The binder covered a surface of the Bacillus subtilis ribosomal protein uL16 where a helix, neighbouring strands and loops present aromatic and aliphatic side chains among lysines and arginines.

Target sequence: MLLPKRVKYRREHRGKMRGRAKGGTEVHFGEFGIQALEASWITNRQIEAARIAMTRYMKRGGKVWIKIFPSKPYTAKPLEVRMGSGKGAPEGWVAVVKPGKVLFEISGVSEEVAREALRLASHKLPIKTKFVKREEIGGESNES

Starting minibinder, 75 residues: GEDEEEEEIYITLKKLAKLYRELMKQGWYDSLEEFFEILWENYGDVIVFEDLGEEVDYDEWADLVKEELEKQENQ

Predicted starting complex, target first:
Amino acid sequence: MLLPKRVKYRREHRGKMRGRAKGGTEVHFGEFGIQALEASWITNRQIEAARIAMTRYMKRGGKVWIKIFPSKPYTAKPLEVRMGSGKGAPEGWVAVVKPGKVLFEISGVSEEVAREALRLASHKLPIKTKFVKREEIGGESNES
Amino acid sequence: GEDEEEEEIYITLKKLAKLYRELMKQGWYDSLEEFFEILWENYGDVIVFEDLGEEVDYDEWADLVKEELEKQENQ
């Protein structure tokens, strides 16, 4: 009896579709990032592998933000196979990712370093991605 | 216009706090404040707390998560 699916899901956020609560589709915290081009489930192990690849390449030269959270439990086997196992934790977790989601951000390094670090991270992910940069607000149309 | 996706995240405060502690141990975040800012920026419109049942503002649920983390630390 735990399905009051009417929490805040009643569309009262349609006035906030843009702005701070858009679900992480732009570089916000750092200067550079990597954006998903495909939908997928990305495991916590894949996220960790990508993080390590970036930090190893940058050698503490910058900071990494992990924008996606592996909040969805995932098991490799049907529940009936592990009935009574009582592990309490699933075998793993996945982040649900859709096209346009920024997966990682970095700062504190040059664009050349960031591009390579994020490219190495992309090899650990099961989807195609693209390199993105933080967008300056308010001056785009006038700045040429 | 974006109300039909299945990106909604259903989670309890206790599970969110446990997830934070696991991720923090792995080095994903430098602080609780960083975790809150990232979580809000990326999931603030799609996270649903199963044990609250009601919509809460950022300040309210941030306080609730912080309270839950402190409760778990005092064990």

All structures and outcomes below reflect a computational prediction of the interface, not a laboratory measurement. Each variant was made from the incumbent, the best design at that point, and compared with it. Residues belong to the binder unless marked as the target's.

Variant 1, Y29F/W40Q, changed a loop tyrosine that grazed target I66 and F69 and a helix 2 tryptophan that grazed target R20. In predicted binding, it was a step backward. Neither new residue held a steady contact, and the binder shifted, taking W28 off target E48 and R51. Either original residue may have supported the interface indirectly.

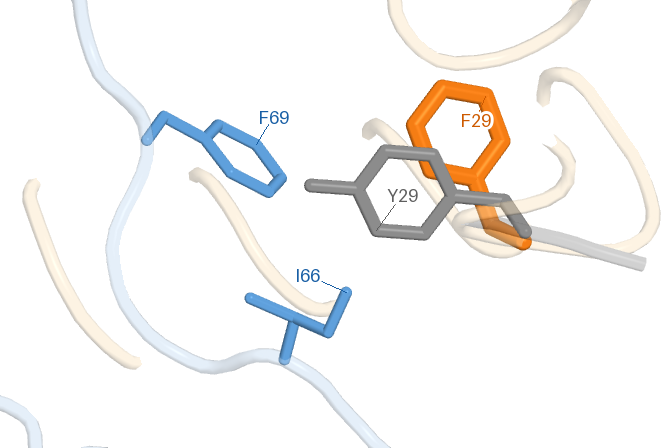
Y29F is shown with target I66 and F69, with the old side chain gray, the new one orange and target residues blue. These views use one predicted model apiece and draw its polar contacts as dashes; the description keeps to bonds found in a majority of the models.

Variant 2, E5D/L39M, changed a loop glutamate at the edge of target K98 and a helix 2 leucine lying against target F69. It was predicted to enhance affinity and became the incumbent. D5 only brushed target R20 and K98, while M39 stayed on target F69. The binder moved, but these similar contacts did not explain the gain.

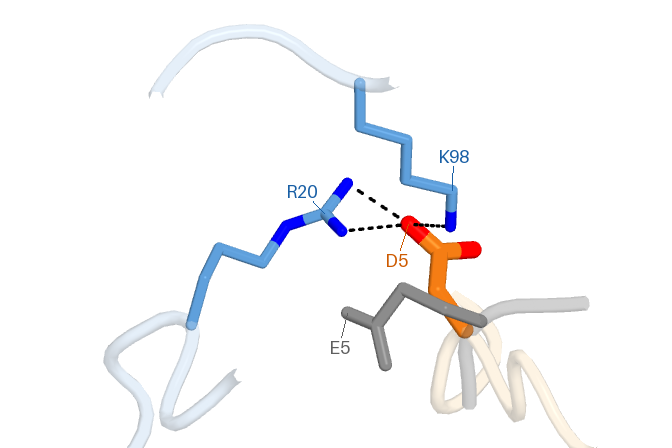
E5D is shown with target R20 and K98.

Variant 3, D30V/E37I, replaced a loop aspartate salt-bridged to target K63 and a helix 2 glutamate resting on target F29. Here the changes lowered modelled binding and were dropped. V30 and I37 packed against the same partners, but neither position 30 nor E34 still formed a salt bridge with target K63. Nonpolar contact was probably a poor substitute for charge pairing.

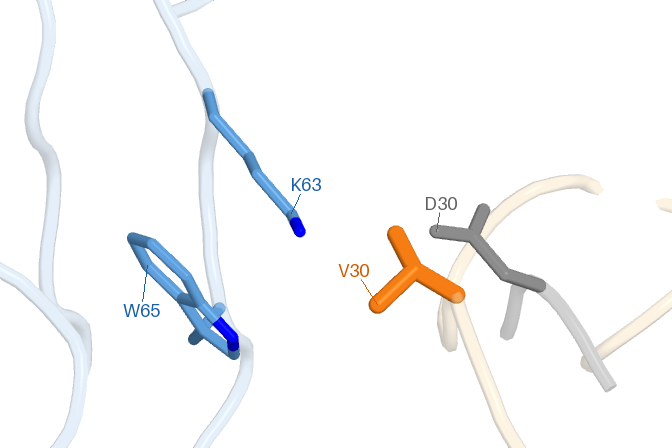
D30V is shown with target K63 and W65.

Variant 4, M39L/E41Y, altered helix 2, where M39 touched target F69, and E41 touched target H28 and F29 and shared a backbone hydrogen bond with target G24. Predicted binding persisted about unchanged, and the incumbent stayed. L39 kept the same partner, and Y41 lay against target G24, H28, F29 and K67. Contacts lost elsewhere, including L23 with target P70, may have offset the ring's broader packing.

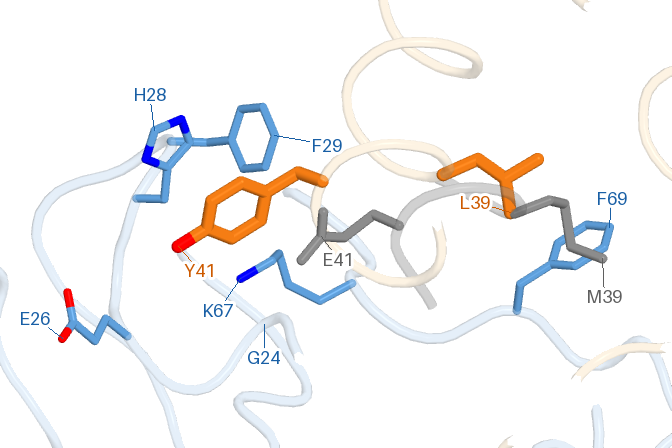
M39L/E41Y is shown with target G24, E26, H28, F29, K67 and F69.

Variant 5, D30E/G53P, lengthened the acid paired with target K63 and replaced a loop glycine that had no steady target contact. Computed binding improved slightly, and both changes were carried forward. E30 preserved the salt bridge, and P53 gained no steady partner. Proline may have stiffened the loop, but the contacts offered no clear explanation.

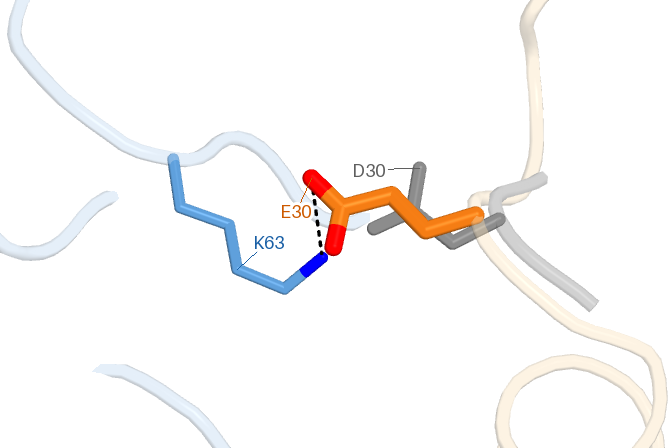
D30E is shown with target K63.

Variant 6 was L23Y/E34Q/E55D. L23 in helix 1 had touched target F69 and P70, E34 in helix 2 had paired with target K63 and touched target W65, and loop residue E55 had no steady partner. In predicted binding, this was an improvement, and it became the incumbent. Y23 kept the leucine's contacts, reached target N44 and hydrogen-bonded to the backbone of target P70. Q34 retained only the packing, and D55 remained free. Tyrosine plausibly suited the site by combining a packing ring with a hydroxyl, although its contribution was not isolated.

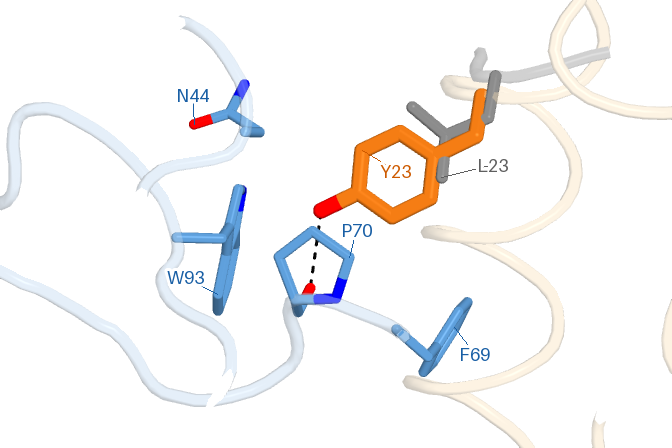
L23Y is shown with target N44, F69, P70 and W93.

Variant 7, Q26K/V48Y, changed a helix 1 glutamine whose backbone hydrogen-bonded to target R51 and a strand 2 valine that scarcely reached target Y9. It was predicted to enhance affinity slightly and was kept. K26 maintained the backbone bond, and Y48 lay against target H13 and K16. Elsewhere, W40 gained target M17 and R18, and I47 gained target M17, while E41 lost a salt bridge to target K67. Closer engagement of the target's N-terminal region may account for the small gain.

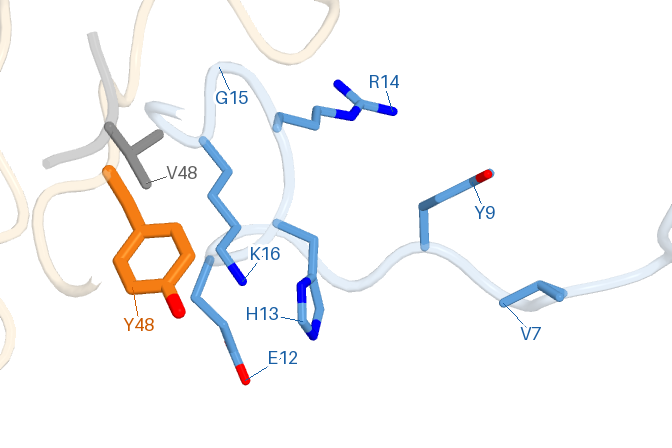
V48Y is shown with target V7, Y9 and E12 through K16.

Variant 8, E41W/L52D, replaced the glutamate on target H28 and F29 and a loop leucine whose backbone bonded to that of target G15. Here modelled binding fell, and the incumbent stood. W41 kept the same partners, but D52 lost steady contact and W40 left target M17. Since an aromatic residue at position 41 had been tolerated in variant 4, disturbance around position 52 seemed the likelier cause.

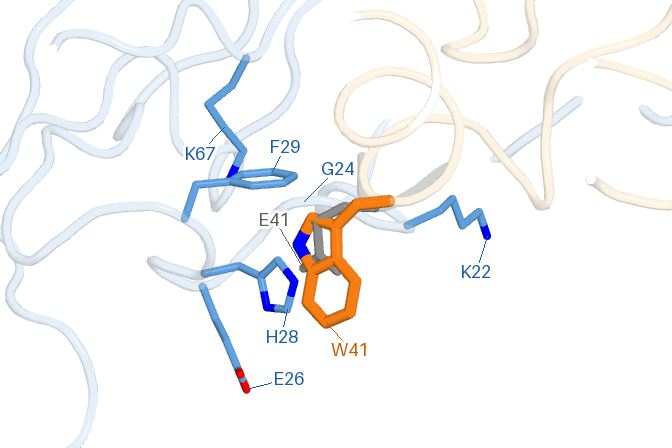
E41W is shown with target K22, G24, E26, H28, F29 and K67.

Variant 9 was W28Y/Y48V. Loop residue W28 had nestled among target N44, I47, E48, R51, I66 and P70, hydrogen-bonding to target E48, while Y48 had touched target H13 and K16. Predicted binding deteriorated sharply, and the variant was discarded. The binder could not be placed reliably, so no new contacts could be assigned. Because earlier incumbents had carried V48, loss of the tryptophan was the stronger suspect.

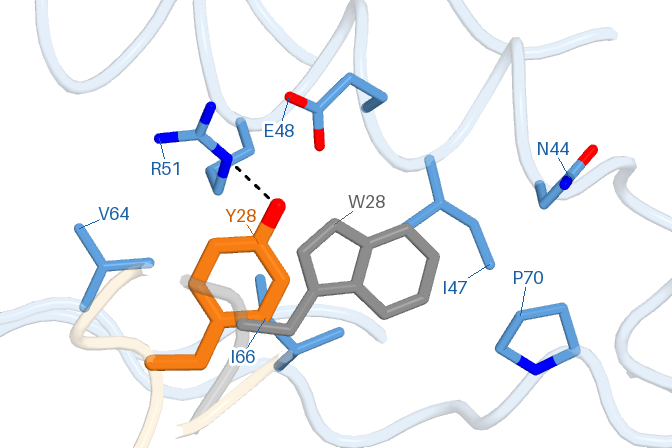
W28Y is shown with target N44, I47, E48, R51, V64, I66 and P70.

Variant 10, W28Y/P53D, combined the same tryptophan change with replacement of a loop proline that skimmed target R14. Computed binding suffered severely, again without a reliable placement, and the incumbent remained. The shared change pointed to W28: a smaller tyrosine probably could not both fill the site and reproduce the indole's hydrogen bond.

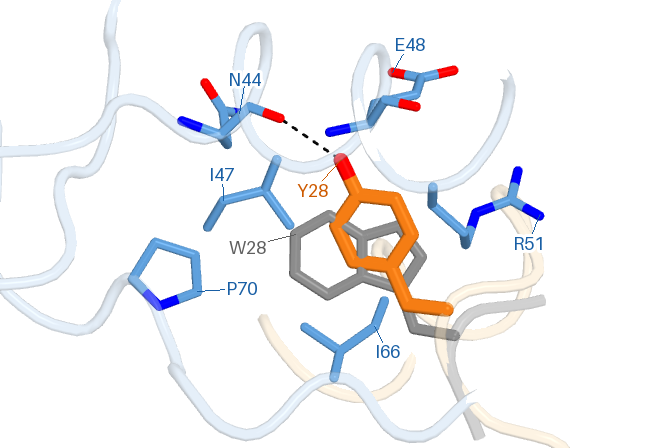
W28Y is shown with target N44, I47, E48, R51, I66 and P70.

Variant 11, Y23L/M39L/L52I, changed the tyrosine on target N44, F69 and P70, the methionine on target F69 and the leucine backbone-bonded to target G15. In predicted binding, it was a large step backward and was not kept. L23 only grazed target F69 and P70, without the hydrogen bond, L39 held its partner, and I52 moved to target V7. As M39L had been tolerated in variant 4, the lost tyrosine or the β-branched residue at position 52 probably mattered more.

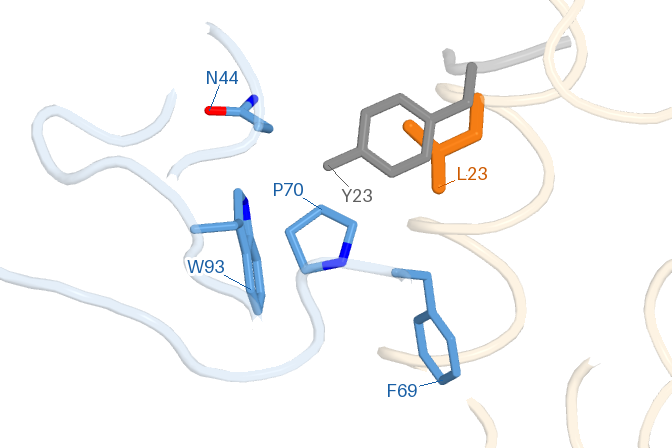
Y23L is shown with target N44, F69, P70 and W93.

Variant 12, F49L/W61F, shrank two aromatics that lay against target M17. F49 in strand 2 had also touched target G15 and shared a backbone hydrogen bond with it, while W61 sat in helix 3. The variant was predicted to lower affinity greatly and was dropped. Neither replacement held a steady contact, and W40 also left target M17. The large rings probably formed a seat for that methionine, and may also have supported the binder's fold.

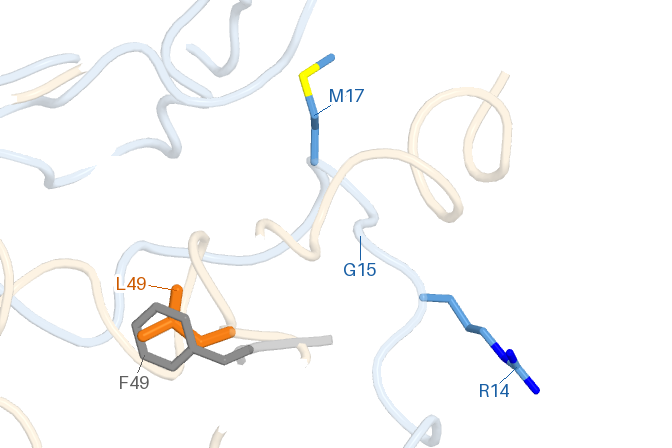
F49L is shown with target R14, G15 and M17.

Variant 13 was K15V/N42Q/V56A. K15 in helix 1 had rested on target W93, N42 in helix 2 had hydrogen-bonded with target K101 and the backbone of target K67, and loop residue V56 had paired its backbone with target K16 and R18. Here the changes lowered modelled binding, leaving the incumbent in place. V15 kept its partner, Q42 bonded to target K101 and V102 but no longer to target K67, and A56 lost steady contact. The longer amide, the released loop or both could have been responsible.

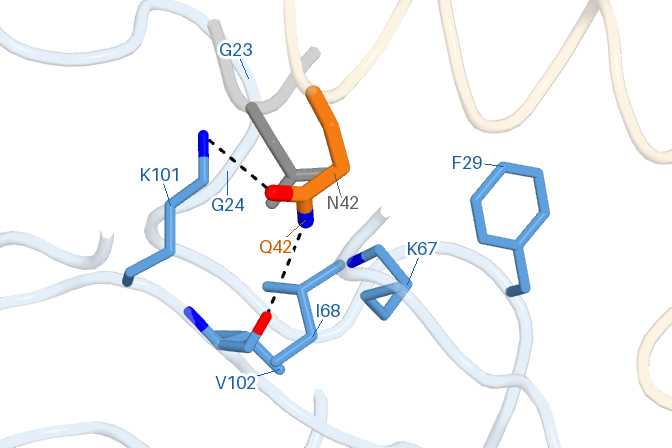
N42Q is shown with target G23, G24, F29, K67, I68, K101 and V102.

Variant 14, E37W/I38D/W61S, changed E37 on target F29, its helix 2 neighbour I38 on target F29, W65 and K67, and W61 on target M17. Predicted binding deteriorated greatly, no dependable placement emerged, and the variant was discarded. Burying an aspartate against aromatic rings and removing the W61 indole were both plausible causes, but the three changes could not be separated.

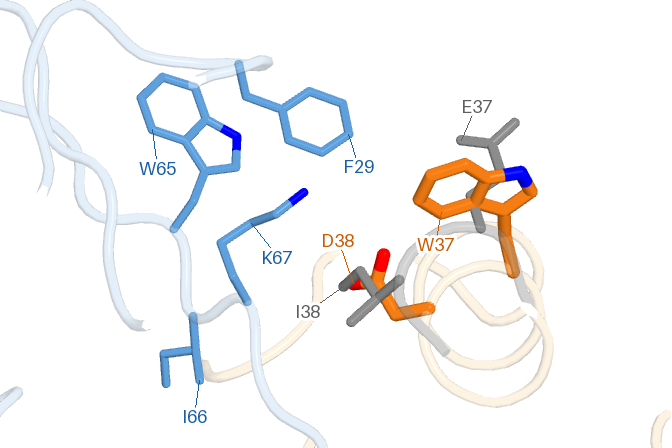
E37W/I38D is shown with target F29, W65, I66 and K67.

Variant 15, E30D/Q34E, restored two starting residues where E30 had paired with target K63 and Q34 had touched target W65. Computed binding was essentially unaffected, and the incumbent was retained. Both D30 and E34 formed salt bridges with target K63, while packing on target W65 at position 34 and some packing on target M17 disappeared. The two arrangements appeared roughly interchangeable.

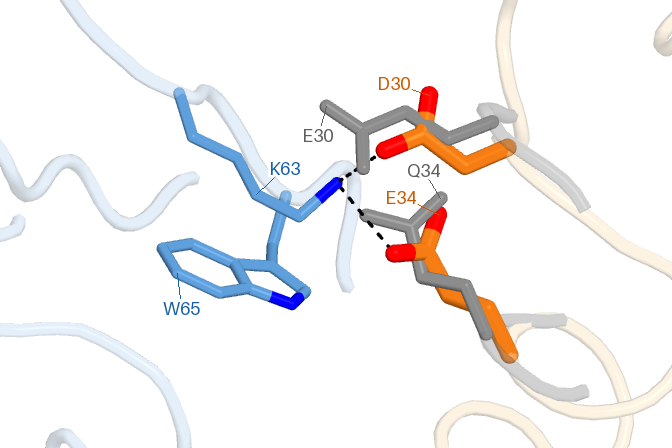
E30D/Q34E is shown with target K63 and W65.

The best design overall was variant 7, which carried E5D/L23Y/Q26K/D30E/E34Q/L39M/V48Y/G53P/E55D. It was predicted to bind far better than the starting design, and its interface was modelled with confidence.

Final sequence: GEDEDEEEIYITLKKLAKLYREYMKKGWYESLEQFFEIMWENYGDVIYFEDLPEDVDYDEWADLVKEELEKQENQ

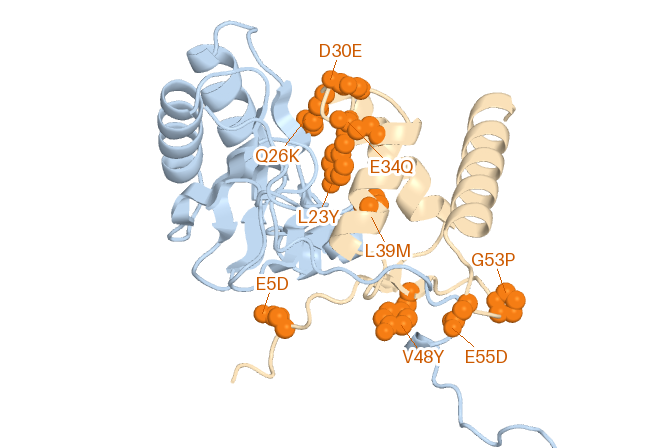
The final complex is shown with the target pale blue, the binder pale orange and side chains that differ from the start as orange spheres.

For this target, the predictions favored tryptophan at position 28, beside target I47, E48 and R51, and tyrosine at 23, reaching the backbone of target P70. Helix 2 supplied nonpolar packing, with I38 on target F29 and W65, and with F35, Y43 and methionine or leucine at 39 on target F69, while the short amide of N42 bonded to the target backbone. The favored design also gathered W40, F49 and W61 around target M17, paired its backbone with the surrounding target loop through positions 47, 49, 52 and 56, and kept an acid at 30 for target K63. Although changes were always tested in combination, the predictions argued against shrinking these aromatic anchors, placing charge at 38 or 52, or trading the acid at 30 for a nonpolar side chain.